The target is DNA polymerase III subunit gamma/tau from Flavobacteriales, possibly a single domain of it.

Target sequence: MPSNHFTETDLRTEWQKFLTELKKRDIIIYSAISSFILQKKDENTIEITYPSDSAKSEFEKVRADFFNHFMHKVSHFNIAVEYKNDVTLKKEIMTKRKIFDKFAEINPVLKELDEIFKFDLS

Starting nanobody, numbered sequentially along the chain: QVQLQESGGGLVQAGGSLRLTCALSERVLGADVLGWFRQPPGKEREFVASLGSRIGYAHYTDSVKGRFTISRDNAENTLYLQMNSLKTEDTAVYYCAAFEDNGGSRVSFEAYWGQGTQVTVSS

In silico complex, binder last:
Amino acid sequence: MPSNHFTETDLRTEWQKFLTELKKRDIIIYSAISSFILQKKDENTIEITYPSDSAKSEFEKVRADFFNHFMHKVSHFNIAVEYKNDVTLKKEIMTKRKIFDKFAEINPVLKELDEIFKFDLS
Amino acid sequence: QVQLQESGGGLVQAGGSLRLTCALSERVLGADVLGWFRQPPGKEREFVASLGSRIGYAHYTDSVKGRFTISRDNAENTLYLQMNSLKTEDTAVYYCAAFEDNGGSRVSFEAYWGQGTQVTVSS
Repeated sequence: MPSNHFTETDLRTEWQKFLTELKKRDIIIYSAISSFILQKKDENTIEITYPSDSAKSEFEKVRADFFNHFMHKVSHFNIAVEYKNDVTLKKEIMTKRKIFDKFAEINPVLKELDEIFKFDLS
Repeated sequence: QVQLQESGGGLVQAGGSLRLTCALSERVLGADVLGWFRQPPGKEREFVASLGSRIGYAHYTDSVKGRFTISRDNAENTLYLQMNSLKTEDTAVYYCAAFEDNGGSRVSFEAYWGQGTQVTVSS
């Protein structure tokens, strides 16, 4: 069982690829975990910083796909995970206004309607 | 109780094709990763291919890339290995496997193995 060296860049690259594919397959899980920070702590340890226990539970549903992919990609099969809670790492708590603003960035008509009608998004 | 059952092995000439089938019981339908391994004569069991259950990432050992394809049919609860351009070094007992992540701090999988099917590639 190899335990080849992997870099912080390897980890970030494969995490971003995973998130891109996850967004296509399960937007709910993607939204829960897209803010996670994965860092190489040592040669055999990945530290995962997460914002809430509910987000961590969503990650647990898909972590096997990610780790199987990553471990094969870098040929390292002796990985441990250490979790670190950081509530300041926002799971984007999308207020109704913030959700609307995100859609308005994509759809100019919504932006114009908001300027005209001043939607109440409390 | 048999949880994975391979079929489709046999004798085939080099350059030929063969499709292995693995029937998955209800016990392993929720597995996180599915895979194929092989044991060549006089050697240890070695990785051939894996398929993630949620995203569907497929990985192959270098010697089979471009020749073998792992796939799953969820309606039939079946895992496949399509083997093309077979070579004599592909001769082995092929095992299908299902892997369940225990969620622990060490990334490890509880493995369930089939009984194996013999593939023999003659020159």

The site spans the target's helical stretches around Phe18 to Arg25 and Glu60 to His72, plus a loop and strand from Asn78 to Val81. The nanobody meets it mainly with its CDR2 and CDR3 loops, and every swap is in the nanobody. All structures and binding effects here come from computation, not measurement.

Does a variant with arginine in place of Ser53 and asparagine in place of Ser105 gain or lose affinity against the start? It is predicted to gain, and becomes the best design so far. Position 53 in CDR2 keeps its backbone hydrogen bond to the target's Asp65, and position 105 in CDR3 still pairs with Val81's backbone. The binder's Ile55 newly touches Glu21, but neither swap can be credited alone.

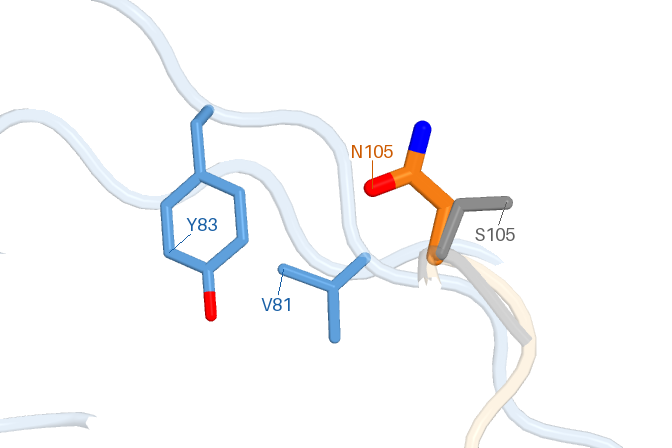
Asparagine in place of Ser105 near Val81 and Tyr83, with the old side chain gray, the new one orange and target residues blue. Throughout, dashed lines are the polar contacts of just the one model drawn; the description keeps to bonds found in a majority of the models.

Does arginine in place of Gly103 outperform the best design so far? It does in the prediction, and is carried forward. The CDR3 glycine only grazes the target's Arg63. Arginine lies against Glu60 and hydrogen-bonds to its backbone, so the benefit probably comes from a long side chain reaching an unused partner.

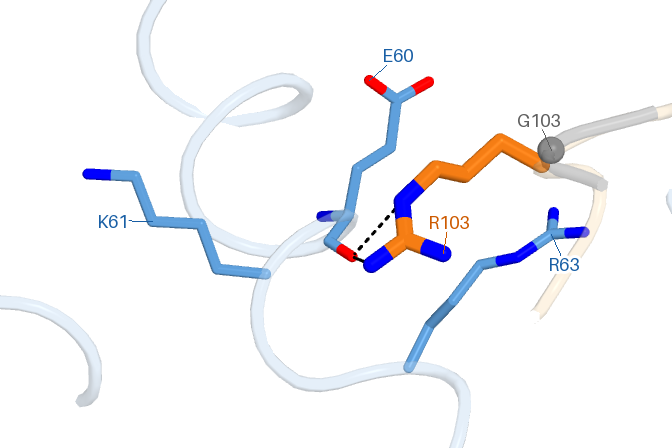
Arginine in place of Gly103, with the target's Glu60, Lys61 and Arg63.

Is asparagine in place of Ser108 an upgrade? No, a predicted downgrade, and it is dropped. Neither side chain at this CDR3 position touches the target consistently. The binder's Tyr57 picks up a contact with Glu21, which does not explain the loss.

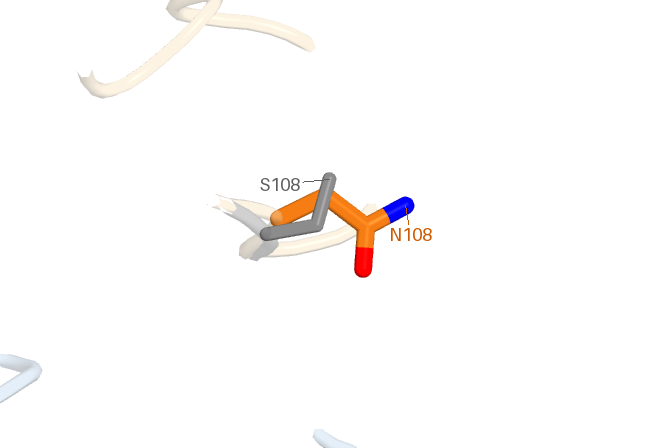
Asparagine in place of Ser108, with no target residue close enough to show.

Does glutamate in place of Asp32 raise or lower affinity? It lowers the computed affinity, so aspartate stays. Either acid at this CDR1 position rests against the target's Ala64, but the binder's Gly56 loses its backbone hydrogen bond to Asp65. The longer side chain may nudge CDR2 without adding anything itself.

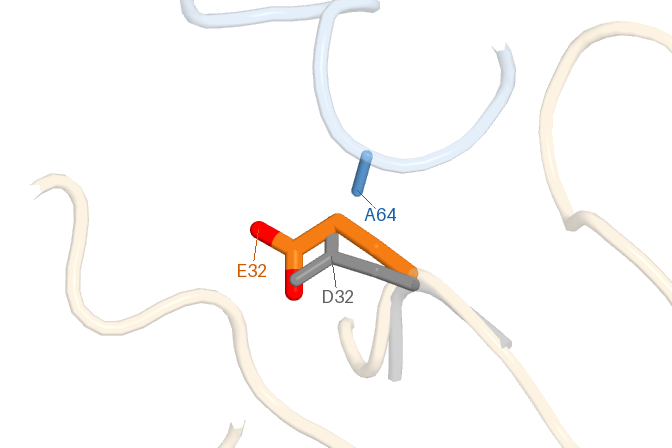
Glutamate in place of Asp32, beside the target's Ala64.

Is it fair to say that asparagine in place of Tyr57 beats the best design so far? No, it is predicted to underperform and is set aside. Tyrosine in CDR2 leans on the target's His69, a contact asparagine trades for a hydrogen bond to Asp65's backbone. The Ile55–Glu21 contact and the Gly56–Asp65 bond also go. A small amide seems a poor substitute for the ring's broad surface.

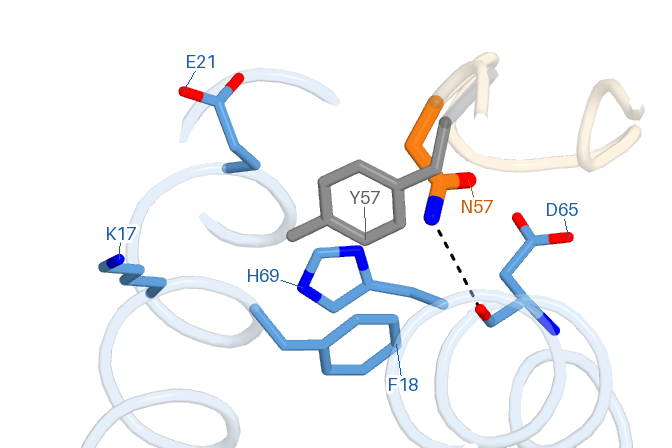
Asparagine in place of Tyr57, with the target's Lys17, Phe18, Glu21, Asp65 and His69.

Is tyrosine in place of His59, together with threonine in place of Val107, an upgrade? No, the model makes it a large downgrade, and neither is kept. In CDR2, tyrosine still touches the target's His72 but gives up histidine's hydrogen bond and packing with His69. In CDR3, threonine retains Phe67 and Ile79 and adds a hydrogen bond to Ile79's backbone, but loses Met71. A hydroxyl may suit that greasy patch poorly, though either swap could be responsible.

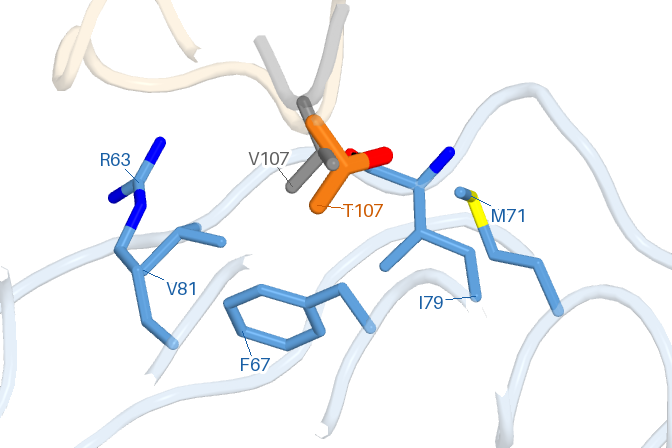
Threonine in place of Val107, with the target's Arg63, Phe67, Met71, Ile79 and Val81.

Does affinity rise or fall with tyrosine in place of Asp101 and lysine in place of Arg103? It is expected to fall, so both CDR3 swaps are discarded. Tyrosine touches the target's Ala64 but cannot replace aspartate's salt bridge to Arg63. Lysine, though still positive, loses arginine's hold on Glu60 and finds no lasting partner. Both losses plausibly contribute.

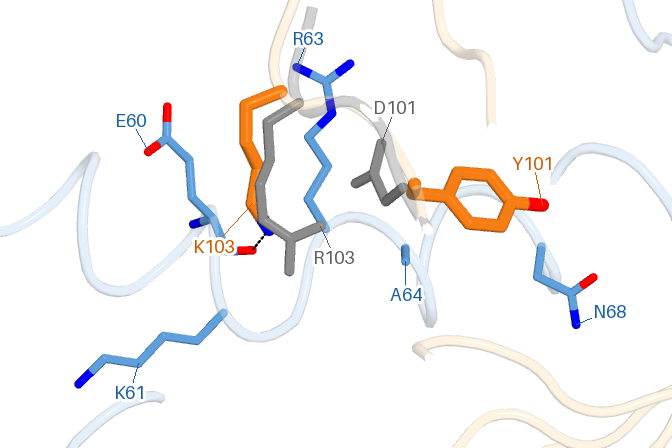
Tyrosine in place of Asp101 and lysine in place of Arg103, with the target's Glu60, Lys61, Arg63, Ala64 and Asn68.

Does leucine in place of Arg53 outperform the best design so far? No, its predicted binding is far weaker, and arginine remains. Leucine only brushes the target's Asp65, and the backbone bonds to that residue from binder positions 53, 54 and 56 disappear. Serine and arginine both support the bond at 53, suggesting that a hydrophobic side chain here unsettles the loop.

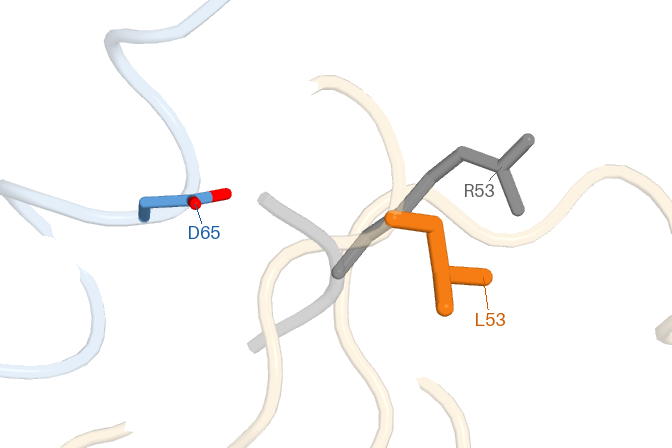
Leucine in place of Arg53, near the target's Asp65.

Is serine in place of Gly52 an upgrade? Yes, a computed upgrade, and it becomes the best design so far. Where the CDR2 glycine hardly reaches the target's Asp65, serine nestles against it and forms a hydrogen bond. The binder's Arg54 gains a salt bridge to Asp26, and Tyr57 now touches Asp65. A small hydroxyl apparently fits well enough to outweigh the loss of Gly56's bond to Asp65.

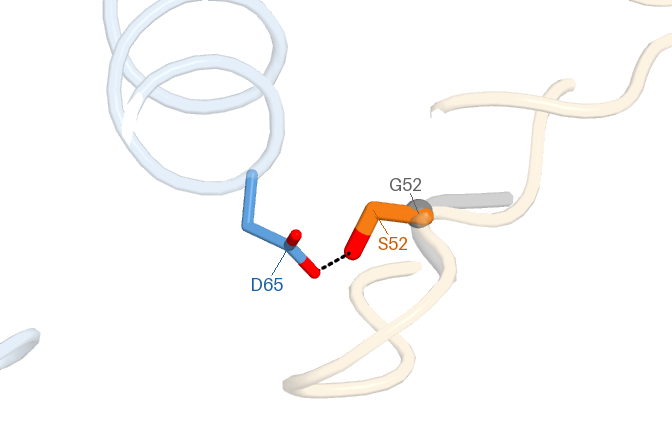
Serine in place of Gly52, beside the target's Asp65.

Does asparagine in place of Ser52 gain or lose affinity? It loses heavily in the prediction, so serine stays. Asparagine hydrogen-bonds to the target's Asn68 and to Asp65's backbone, rather than making serine's bond. The binder's Arg53 loses its bond to Asp65, and Tyr57 comes away from Phe18 and Asp65. The larger amide probably crowds its neighbors.

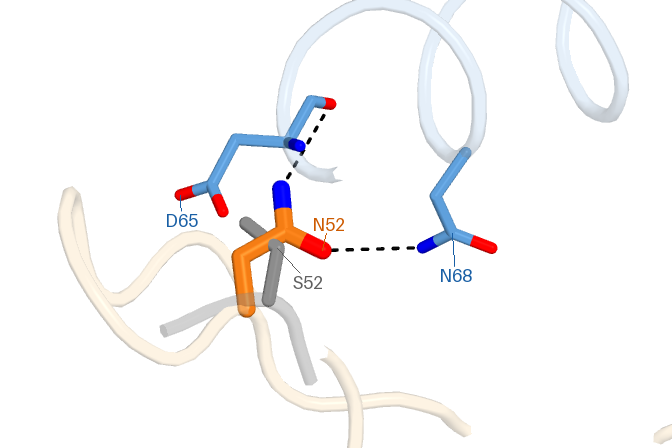
Asparagine in place of Ser52, with the target's Asp65 and Asn68.

Would tyrosine in place of Asn105 beat the best design so far? No, predicted performance is on par, and asparagine is retained. The ring adds contact with the target's Ala80, Val81 and Glu82, while the backbone pairing with Val81 persists. Serine, asparagine and tyrosine all make that pairing, which may matter more than the side chain.

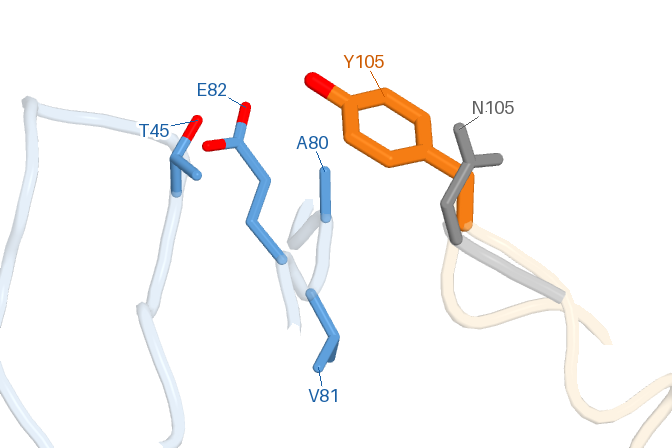
Tyrosine in place of Asn105, with the target's Thr45, Ala80, Val81 and Glu82.

Is valine in place of Gly56, with alanine in place of Arg103, an upgrade? No, it is modelled as a steep downgrade and left behind. Valine in CDR2 merely skims the target's Arg25 and Asp65, and the binder's Ser52 and Arg53 lose their bonds to Asp65. Alanine is too short to hold Glu60. Branching may distort a turn that glycine allows, but the two effects cannot be separated.

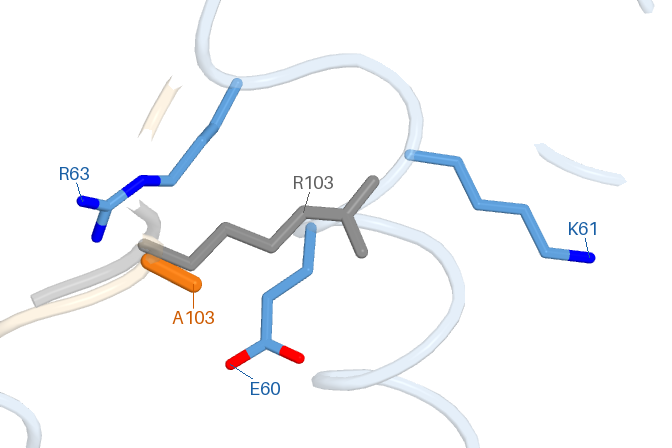
Alanine in place of Arg103, with the target's Glu60, Lys61 and Arg63.

Does glutamine in place of His59 strengthen or weaken binding? It is predicted to weaken it, so histidine stays. Glutamine preserves the hydrogen bond to the target's His69 and the contact with His72, but no longer lies against His69. Since tyrosine also misses that contact, histidine's compact polar ring may be what allows bonding and packing together.

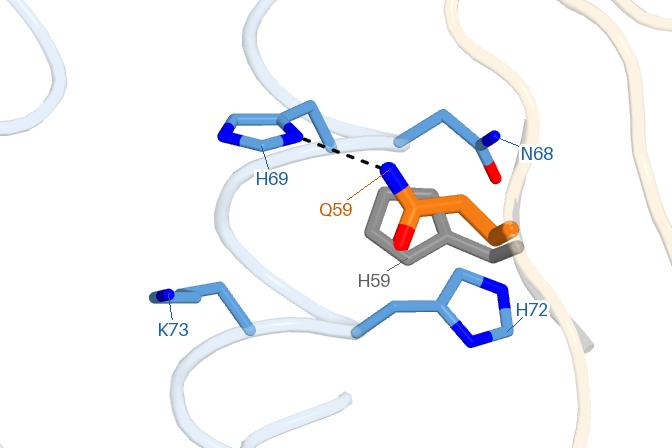
Glutamine in place of His59, with the target's Asn68, His69, His72 and Lys73.

Does valine in place of Ser50 outperform the best design so far? No, the two are computed to be about level, and serine is kept. This CDR2 serine now only grazes the target's Asn68 and His72. Valine settles against His72, but the binder's Arg53 loses its backbone bond to Asp65, perhaps cancelling the gain.

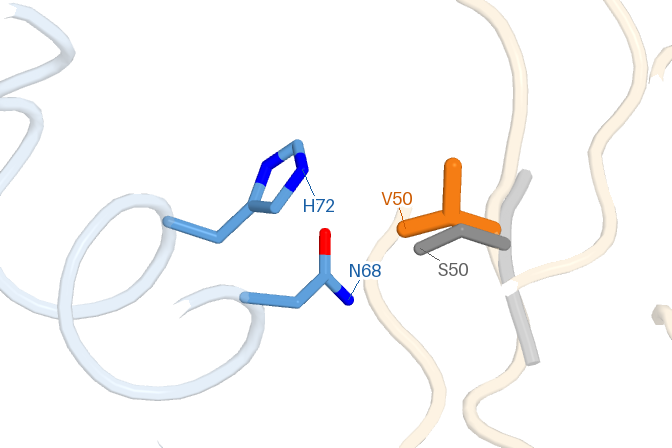
Valine in place of Ser50, with the target's Asn68 and His72.

Is glutamine in place of Asp101 an upgrade? No, a large predicted downgrade, and aspartate remains. Glutamine still touches the target's Arg63 and Ala64, but a neutral hydrogen bond replaces the salt bridge. The binder's Arg103 also stops lying against Glu60, and Ile55 leaves Glu21. As tyrosine loses the same bridge, the negative charge probably anchors this part of CDR3.

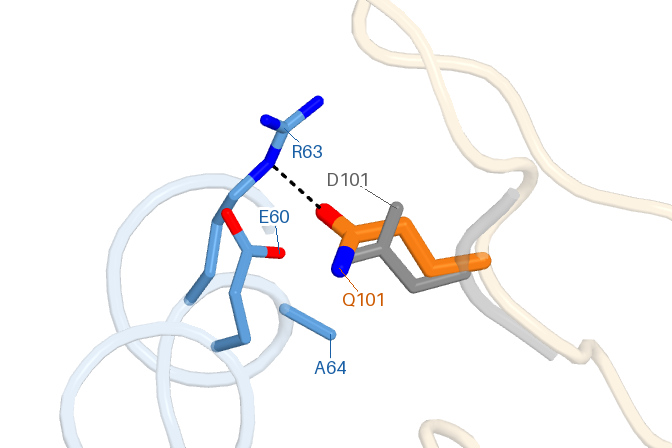
Glutamine in place of Asp101, with the target's Glu60, Arg63 and Ala64.

The best design overall carries serine in place of Gly52, arginine in place of Ser53, arginine in place of Gly103 and asparagine in place of Ser105. It is predicted to bind far better than the start, with a confidently modelled interface.

Final sequence: QVQLQESGGGLVQAGGSLRLTCALSERVLGADVLGWFRQPPGKEREFVASLSRRIGYAHYTDSVKGRFTISRDNAENTLYLQMNSLKTEDTAVYYCAAFEDNRGNRVSFEAYWGQGTQVTVSS

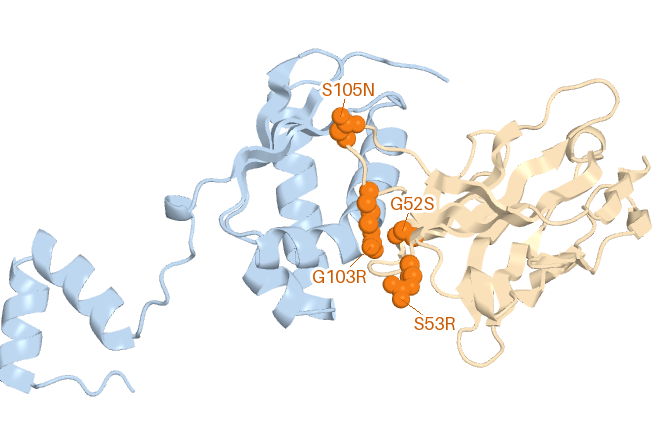
The final complex, with the target pale blue, the binder pale orange and side chains that differ from the start as orange spheres.

So what does this target want from a binder? The predictions favor a CDR2 gathered around the target's Asp65, with a small hydroxyl at binder position 52, arginine rather than leucine at 53, and backbone bonds from 53 to 55. Arg54 pairs with the target's Asp26, and Ile55 covers Phe18 and Leu22, though neither is varied here. Tyrosine at 57 and histidine at 59 supply rings against His69.

In CDR3, the predictions favor an acid at 101 for the target's Arg63, arginine at 103 for Glu60, and backbone pairing from 105 and 107 with Val81 and Ile79. Valine at 107 and glycine at 56 look safest left alone, although each is changed only alongside another swap. The predictions discourage neutralizing 101, outgrowing serine at 52, removing the rings at 57 and 59, and enlarging the residues at 32 or 108. Extra contact at 50 or 105 brings no expected gain, and a new hydrogen bond is a poor bargain when it costs neighboring residues their grip.